The site on this molluscan brain-type fatty acid-binding protein 7 posed a mixed chemical problem. A binder had to cover a helix where nonpolar side chains lay among charged ones, along with a glycine-rich loop that offered mostly backbone.

Target sequence: MTGLDAFVGSWQEQSKEGFDEMASALGLPADKVELYKAAKTAISYGKDGDGWVINVGLVGVPGGREFKFHVGQPYDSADIDGSPMKSLVNVDNGKLVEQHTNQSLGAEMNIERWIEDGQMHVKTSCSGLSMLSKYAKV

Starting nanobody (VHH): EVQLVESGGGLVQPGGSLTLSCAASGFTVSTRLMAWYRQAPGKKRELVAYIFPNGNIDYMKSVKGRFTISRDNAKNSVYLQMNSLRAEDTAVYYCAAISVLTWKEYWGQGTLVTVSS

The predicted pose of the binder on its target:
Amino acid sequence: MTGLDAFVGSWQEQSKEGFDEMASALGLPADKVELYKAAKTAISYGKDGDGWVINVGLVGVPGGREFKFHVGQPYDSADIDGSPMKSLVNVDNGKLVEQHTNQSLGAEMNIERWIEDGQMHVKTSCSGLSMLSKYAKV
Amino acid sequence: EVQLVESGGGLVQPGGSLTLSCAASGFTVSTRLMAWYRQAPGKKRELVAYIFPNGNIDYMKSVKGRFTISRDNAKNSVYLQMNSLRAEDTAVYYCAAISVLTWKEYWGQGTLVTVSS
Repeated sequence: MTGLDAFVGSWQEQSKEGFDEMASALGLPADKVELYKAAKTAISYGKDGDGWVINVGLVGVPGGREFKFHVGQPYDSADIDGSPMKSLVNVDNGKLVEQHTNQSLGAEMNIERWIEDGQMHVKTSCSGLSMLSKYAKV
Repeated sequence: EVQLVESGGGLVQPGGSLTLSCAASGFTVSTRLMAWYRQAPGKKRELVAYIFPNGNIDYMKSVKGRFTISRDNAKNSVYLQMNSLRAEDTAVYYCAAISVLTWKEYWGQGTLVTVSS
């Protein structure tokens, strides 16, 4: 099967490690850190012809954003806060390896996703810092 | 256009109670992350309590057990019931709405709460 088949379905974020340090380094206002840390991401992956569709939102919150992409082809996307992004998704040895650039801040984020023990693990790296999130399939 | 109007502030003695109200227009309070913040003189603004669209609620540690956030969808309003007030609760209290799709923040003008003998 393709490297993306294991990701198909719906996932809900269960934990974040390293968020406080990442938020501080990125300049997130201290009075917002608790709210942003409490927010849990909901992600679903599906096939869309010869490409893919991802839906990103927050657990327990109506709405969200849908993005369509092809592996290896840059596409327009948005961060959870709606900031415009350029994104690129590749597959490397069963992992999703992603590059995302926030167009407003010029910030680049690298994301790796992999499946381990039935959970999706997500490592987000920016400015020499990283955080780790774990998602449960729903 | 999004607007938030706080009311219910005033002078109260230690141990007393107040209910703050936040009337919203331009959006439905059940579709936003709603929060109460406060800012005491000379201090940074701090998060007091929040309620997510799905009803999830939490509080800062110093007010947990004394303050209650609630939402009335019919009146499109959010409330902060403040009990067992202490001098350190003196602050301007702000209602905030956070669009979960954009994380844009909308703020009210604030309402002053003074806890003093």

Residues are numbered sequentially along each chain, not by an antibody scheme. All structures and changes in binding came from computation rather than experiment.

At the start, the nanobody's Leu33, Tyr37, Leu47, Tyr50, Phe52 and Trp103 lay against the target's helix, and its Glu105 paired with target Lys32. Binder Pro53, Asn54, Val100 and Leu101 met the target stretch from Leu58 to Arg65. Each trial made substitutions in the best design so far, called the parent.

## Trial 1: V100M/T102Y

V100M/T102Y, in CDR3, was computed to be unfavorable. Val100 had rested on target Leu58 and Val61, while Thr102 only grazed target Arg65, Ile80 and Asp81. The larger side chains may have crowded this surface, but the variant could not be placed reliably.

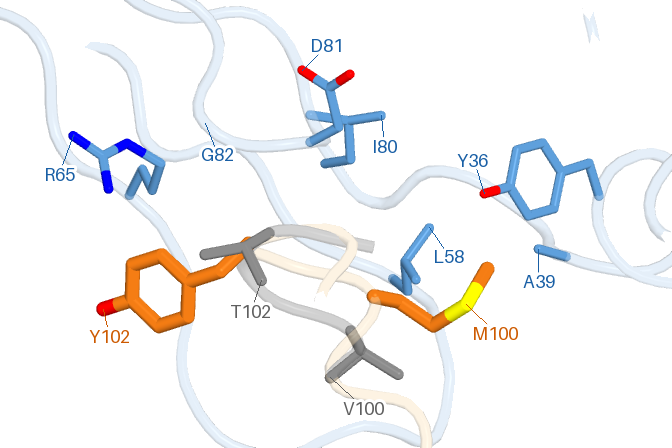
V100M/T102Y, with old side chains gray, new ones orange, and target Tyr36, Leu58, Arg65 and Ile80 among the residues in blue. Throughout, dashed lines are the polar contacts of just the one model drawn; only those that persist from model to model count as bonds in the text.

## Trial 2: V100S/L101K

The CDR3 pair V100S/L101K was also predicted to be unfavorable. Leu101 had touched target Gly64 and made a backbone hydrogen bond to target Arg65. No dependable pose emerged, though serine plausibly gave up the nonpolar cover that Val100 provided for target Leu58 and Val61.

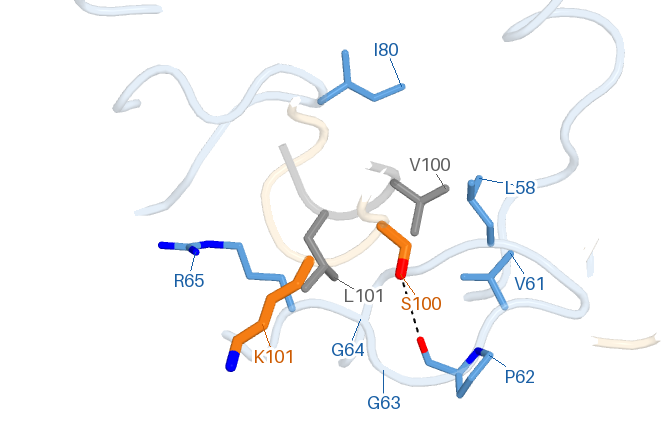
V100S/L101K beside target Leu58, Val61, Gly64 and Arg65.

## Trial 3: Y50N/L101F

Combining CDR2 and CDR3 substitutions in Y50N/L101F gave an unfavorable computed result. The Tyr50 ring had covered target Leu35 and Ala38, which a short, polar asparagine would probably do poorly. The new contacts were uncertain, and the effect of Phe101 could not be separated.

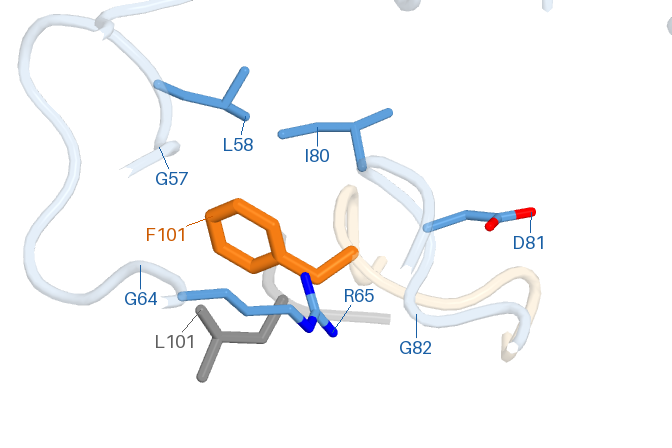
L101F overlaid on the parent's pose, near target Leu58, Gly64, Arg65 and Ile80.

## Trial 4: N54R/E105Q

N54R/E105Q was computed to be unfavorable. In the parent, CDR2 Asn54 touched target Gly60, and CDR3 Glu105 formed a salt bridge with target Lys32. Glutamine keeps glutamate's shape without its charge, so losing that pairing was one possible cause and arginine's bulk another. No trustworthy pose distinguished them.

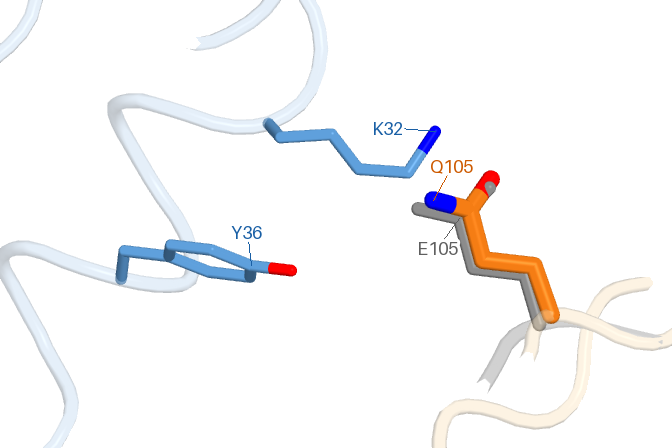
E105Q laid onto the parent's pose, with target Lys32 and Tyr36.

## Trial 5: P53W/T102K

The prediction for P53W/T102K was unfavorable. Compact Pro53 in CDR2 had sat against target Val61, and CDR3 Thr102 had lain near target Arg65. Tryptophan may have been too large, or lysine may have met a like charge, but the variant's placement remained unresolved.

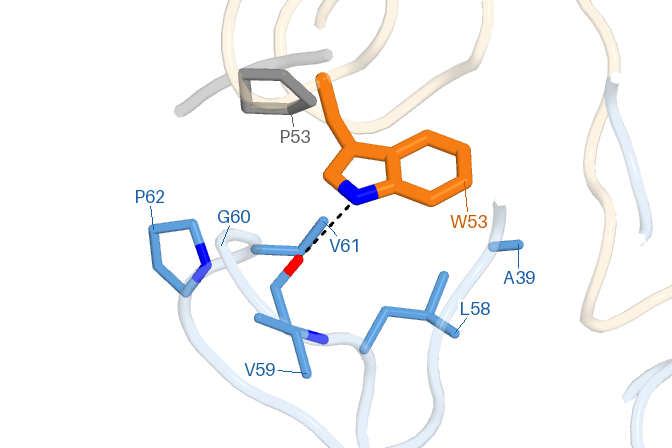
P53W with target Ala39 and Leu58 through Pro62.

## Trial 6: L101I/W103F

L101I/W103F, both in CDR3, came out as unfavorable in the computation. Trp103 had spanned target Tyr36, Ala39, Ile80 and Asp81. A smaller ring might not bridge them, and isoleucine's branching could have disturbed the backbone bond to target Arg65. There was no reliable pose to check either idea.

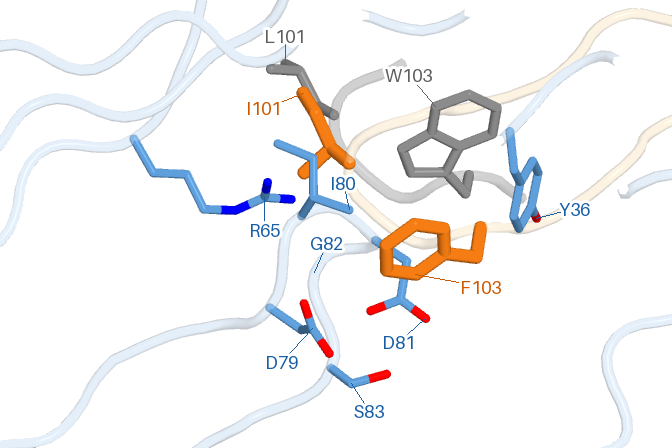
L101I/W103F superimposed on the parent's pose, near target Tyr36, Arg65, Ile80 and Asp81.

## Trial 7: S30D/I98F

S30D/I98F was computed to be favorable and became the parent. Where CDR3 Ile98 had only brushed target Leu35, phenylalanine lay against both Leu35 and Lys32. Position 30 in CDR1 made no steady contact before or after, so the ring's reach was the likelier explanation, although neither substitution was tested alone.

Elsewhere, binder Arg45 gained a salt bridge with target Asp31 while approaching the like charge of Lys32, and binder Phe52 lost contact with target Ala38.

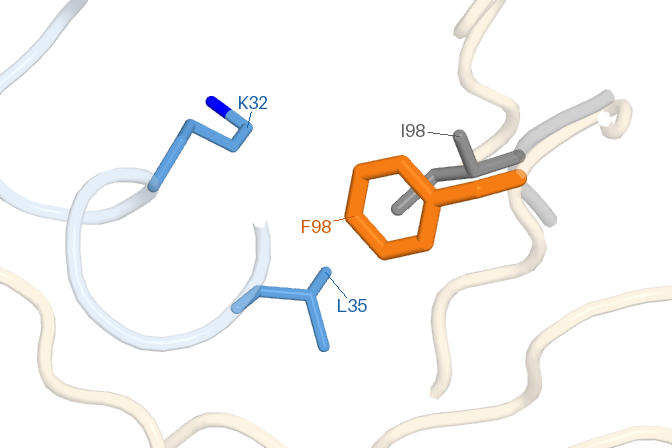
I98F beside target Lys32 and Leu35.

## Trial 8: F98L/W103L

F98L/W103L was predicted to be strongly unfavorable. These CDR3 rings had together covered target Lys32, Leu35, Tyr36 and Ala39. The variant had no convincing pose, but the result suggested that leucines, though nonpolar, could not supply the same broad surface.

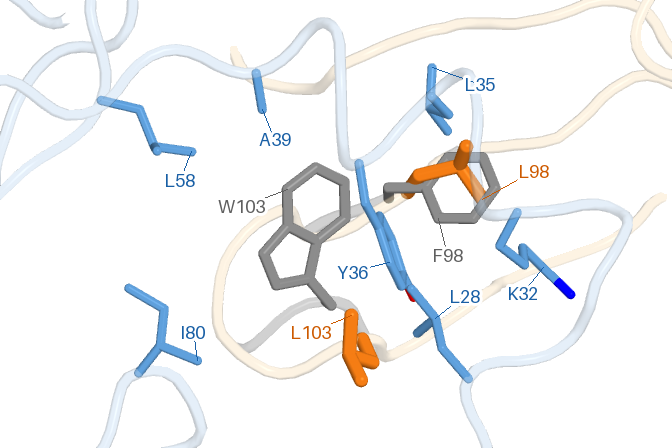
F98L/W103L on the parent's pose, with target Lys32, Leu35, Tyr36 and Ala39.

## Trial 9: F98V/L101K

For F98V/L101K, the computed effect was unfavorable. Val98 scarcely reached target Leu35 and no longer met Lys32, consistent with a need for a larger side chain. Lys101 made a backbone hydrogen bond to target Arg65 in place of leucine's contact with Gly64.

Binder Glu105 also lost its salt bridge and sat near the like-charged target Asp31. Binder Asn54 lost a backbone hydrogen bond with target Gly60. A new contact between binder Leu47 and target Glu34, and the separation of binder Arg45 from target Lys32, apparently did not compensate.

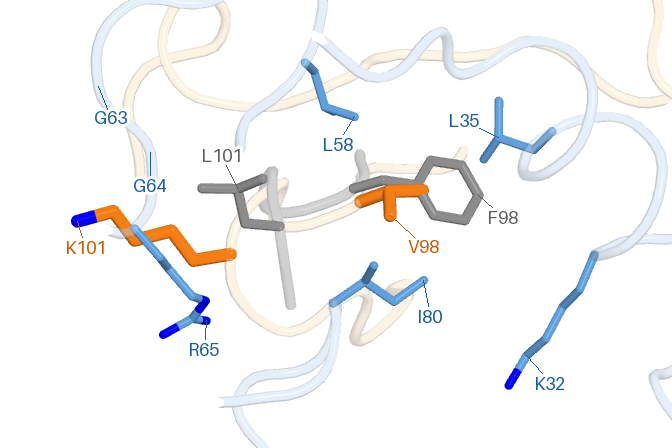
F98V/L101K with target Lys32, Leu35, Gly64 and Arg65.

## Trial 10: P53V/F98I

P53V/F98I had a large unfavorable computed effect. It restored the isoleucine that had earlier hardly reached target Leu35 and removed the proline against target Val61. Weaker helix packing and a looser CDR2 could both have contributed, though the new contacts could not be established.

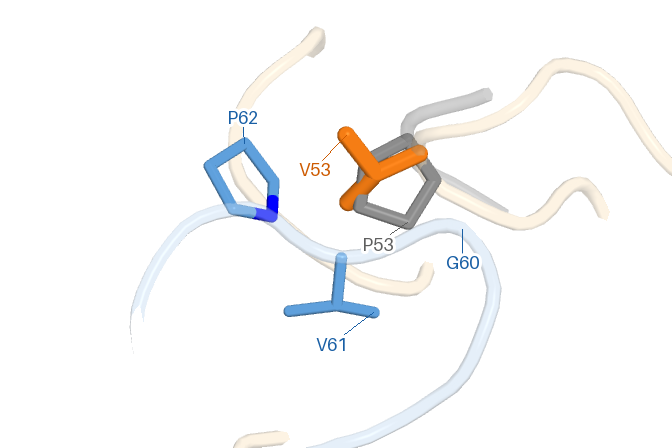
P53V overlaid on the parent's pose, beside target Gly60, Val61 and Pro62.

## Trial 11: V100L/L101H

The CDR3 pair V100L/L101H was predicted to be favorable and was carried forward. In the parent, Val100 touched only target Val61, whereas leucine reached Leu58 as well. His101 kept the contact with target Gly64 and added Gly57, Leu58, Val61 and Gly63. It also hydrogen-bonded to the backbone of target Pro62 and made a backbone hydrogen bond to Arg65.

A flat, polar ring seemed well suited to a loop with exposed backbone, but the two substitutions were not separated. Binder Phe52 regained target Ala38, while binder Asn54 lost its backbone bond with target Gly60.

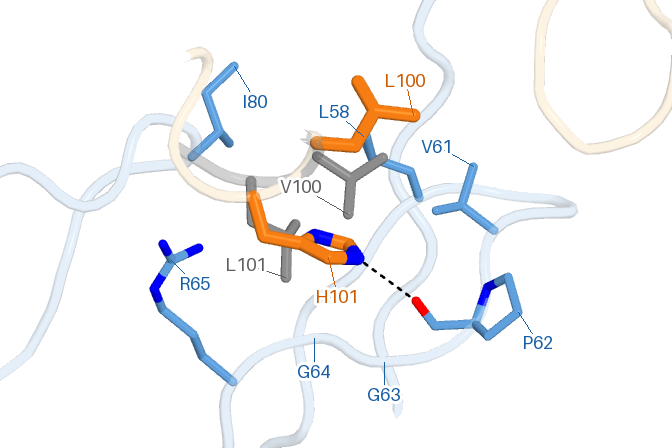
V100L/L101H with target Leu58 and Val61 through Arg65.

## Trial 12: E105T

On its own, E105T was computed to be strongly unfavorable. Threonine is short and neutral, so it could not reproduce the salt bridge from CDR3 to target Lys32. Although no reliable pose was found, this single substitution supported the importance of that charge pair, in line with trial 4.

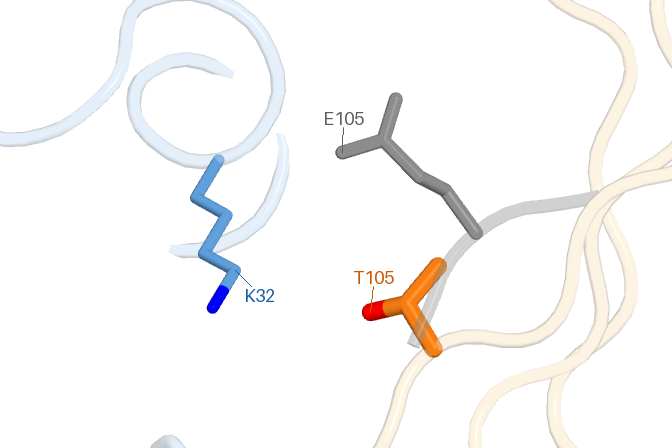
E105T and target Lys32.

## Trial 13: L33F/N54G

The computed outcome of L33F/N54G was highly unfavorable. CDR1 Leu33 had rested on target Leu35, and CDR2 Asn54 on target Gly60. Phenylalanine may have overfilled the space by the helix, or glycine may have loosened CDR2. The variant's position was too uncertain to tell.

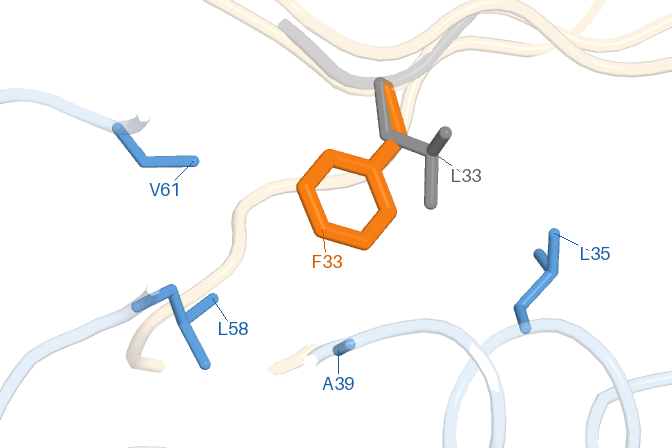
L33F placed on the parent's pose, with target Leu35, Ala39, Leu58 and Val61.

## Trial 14: D58N

D58N, in CDR2, was computed to be favorable and joined the parent. Neither side chain made steady contact with the target, so direct contacts did not explain the gain. Removing a negative charge may have eased the approach to target Glu34, which gained a hydrogen bond from binder Tyr50 and packing from binder Leu47.

Binder Tyr37 exchanged its hydrogen bond to the backbone of target Asp31 for one to the side chain. Binder Arg45 lost its salt bridge with that aspartate, and binder Phe98 drew away from target Lys32.

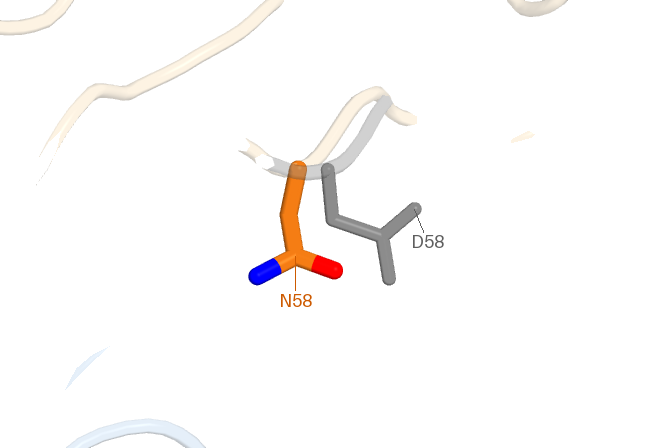
D58N, with no target residue near enough to be drawn.

## Trial 15: L33R

L33R, in CDR1, was predicted to be very unfavorable. It replaced a nonpolar partner of target Leu35 with a long, charged side chain that would probably be costly to bury. The variant yielded no dependable pose.

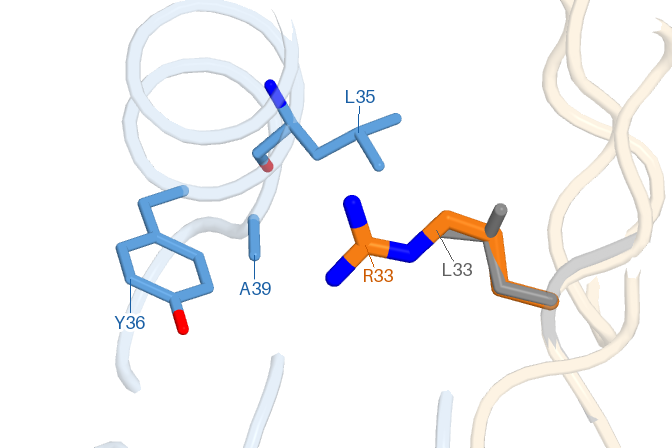
L33R laid onto the parent's pose, near target Leu35, Tyr36 and Ala39.

## The resulting design

The best design came from trial 14 and carried S30D/D58N/I98F/V100L/L101H. Its computed binding was far more favorable than that of the starting nanobody, with moderate confidence in the modelled interface.

Final sequence: EVQLVESGGGLVQPGGSLTLSCAASGFTVDTRLMAWYRQAPGKKRELVAYIFPNGNINYMKSVKGRFTISRDNAKNSVYLQMNSLRAEDTAVYYCAAFSLHTWKEYWGQGTLVTVSS

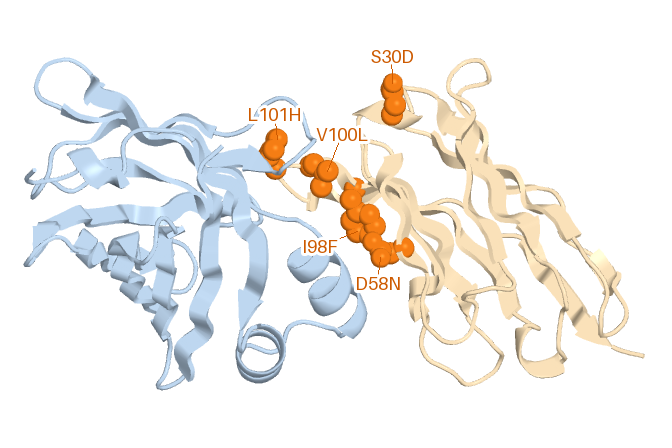
The whole final complex, with the target pale blue, the binder pale orange and side chains that differ from the start as orange spheres.

## What the predictions favored

At the helix, the predictions favored nonpolar cover around target Leu35, supplied by binder Leu33, Leu47 and the rings of Tyr50, Phe98 and Trp103. Along its charged edge, they favored glutamate at binder position 105 opposite target Lys32, and neutral asparagine over aspartate at binder position 58. Binder Tyr37 and Tyr50 supplied hydrogen bonds to the target's acidic residues.

At the glycine-rich loop, the preferred combination was binder Leu100 against target Leu58 and Val61, with binder His101 bonding to the exposed backbone.

The clearest things to avoid were arginine at binder position 33 and loss of Glu105. Variants that shrank the rings at 50, 98 or 103, or replaced Pro53 or Asn54, were also predicted to be unfavorable, although that evidence came only from paired substitutions.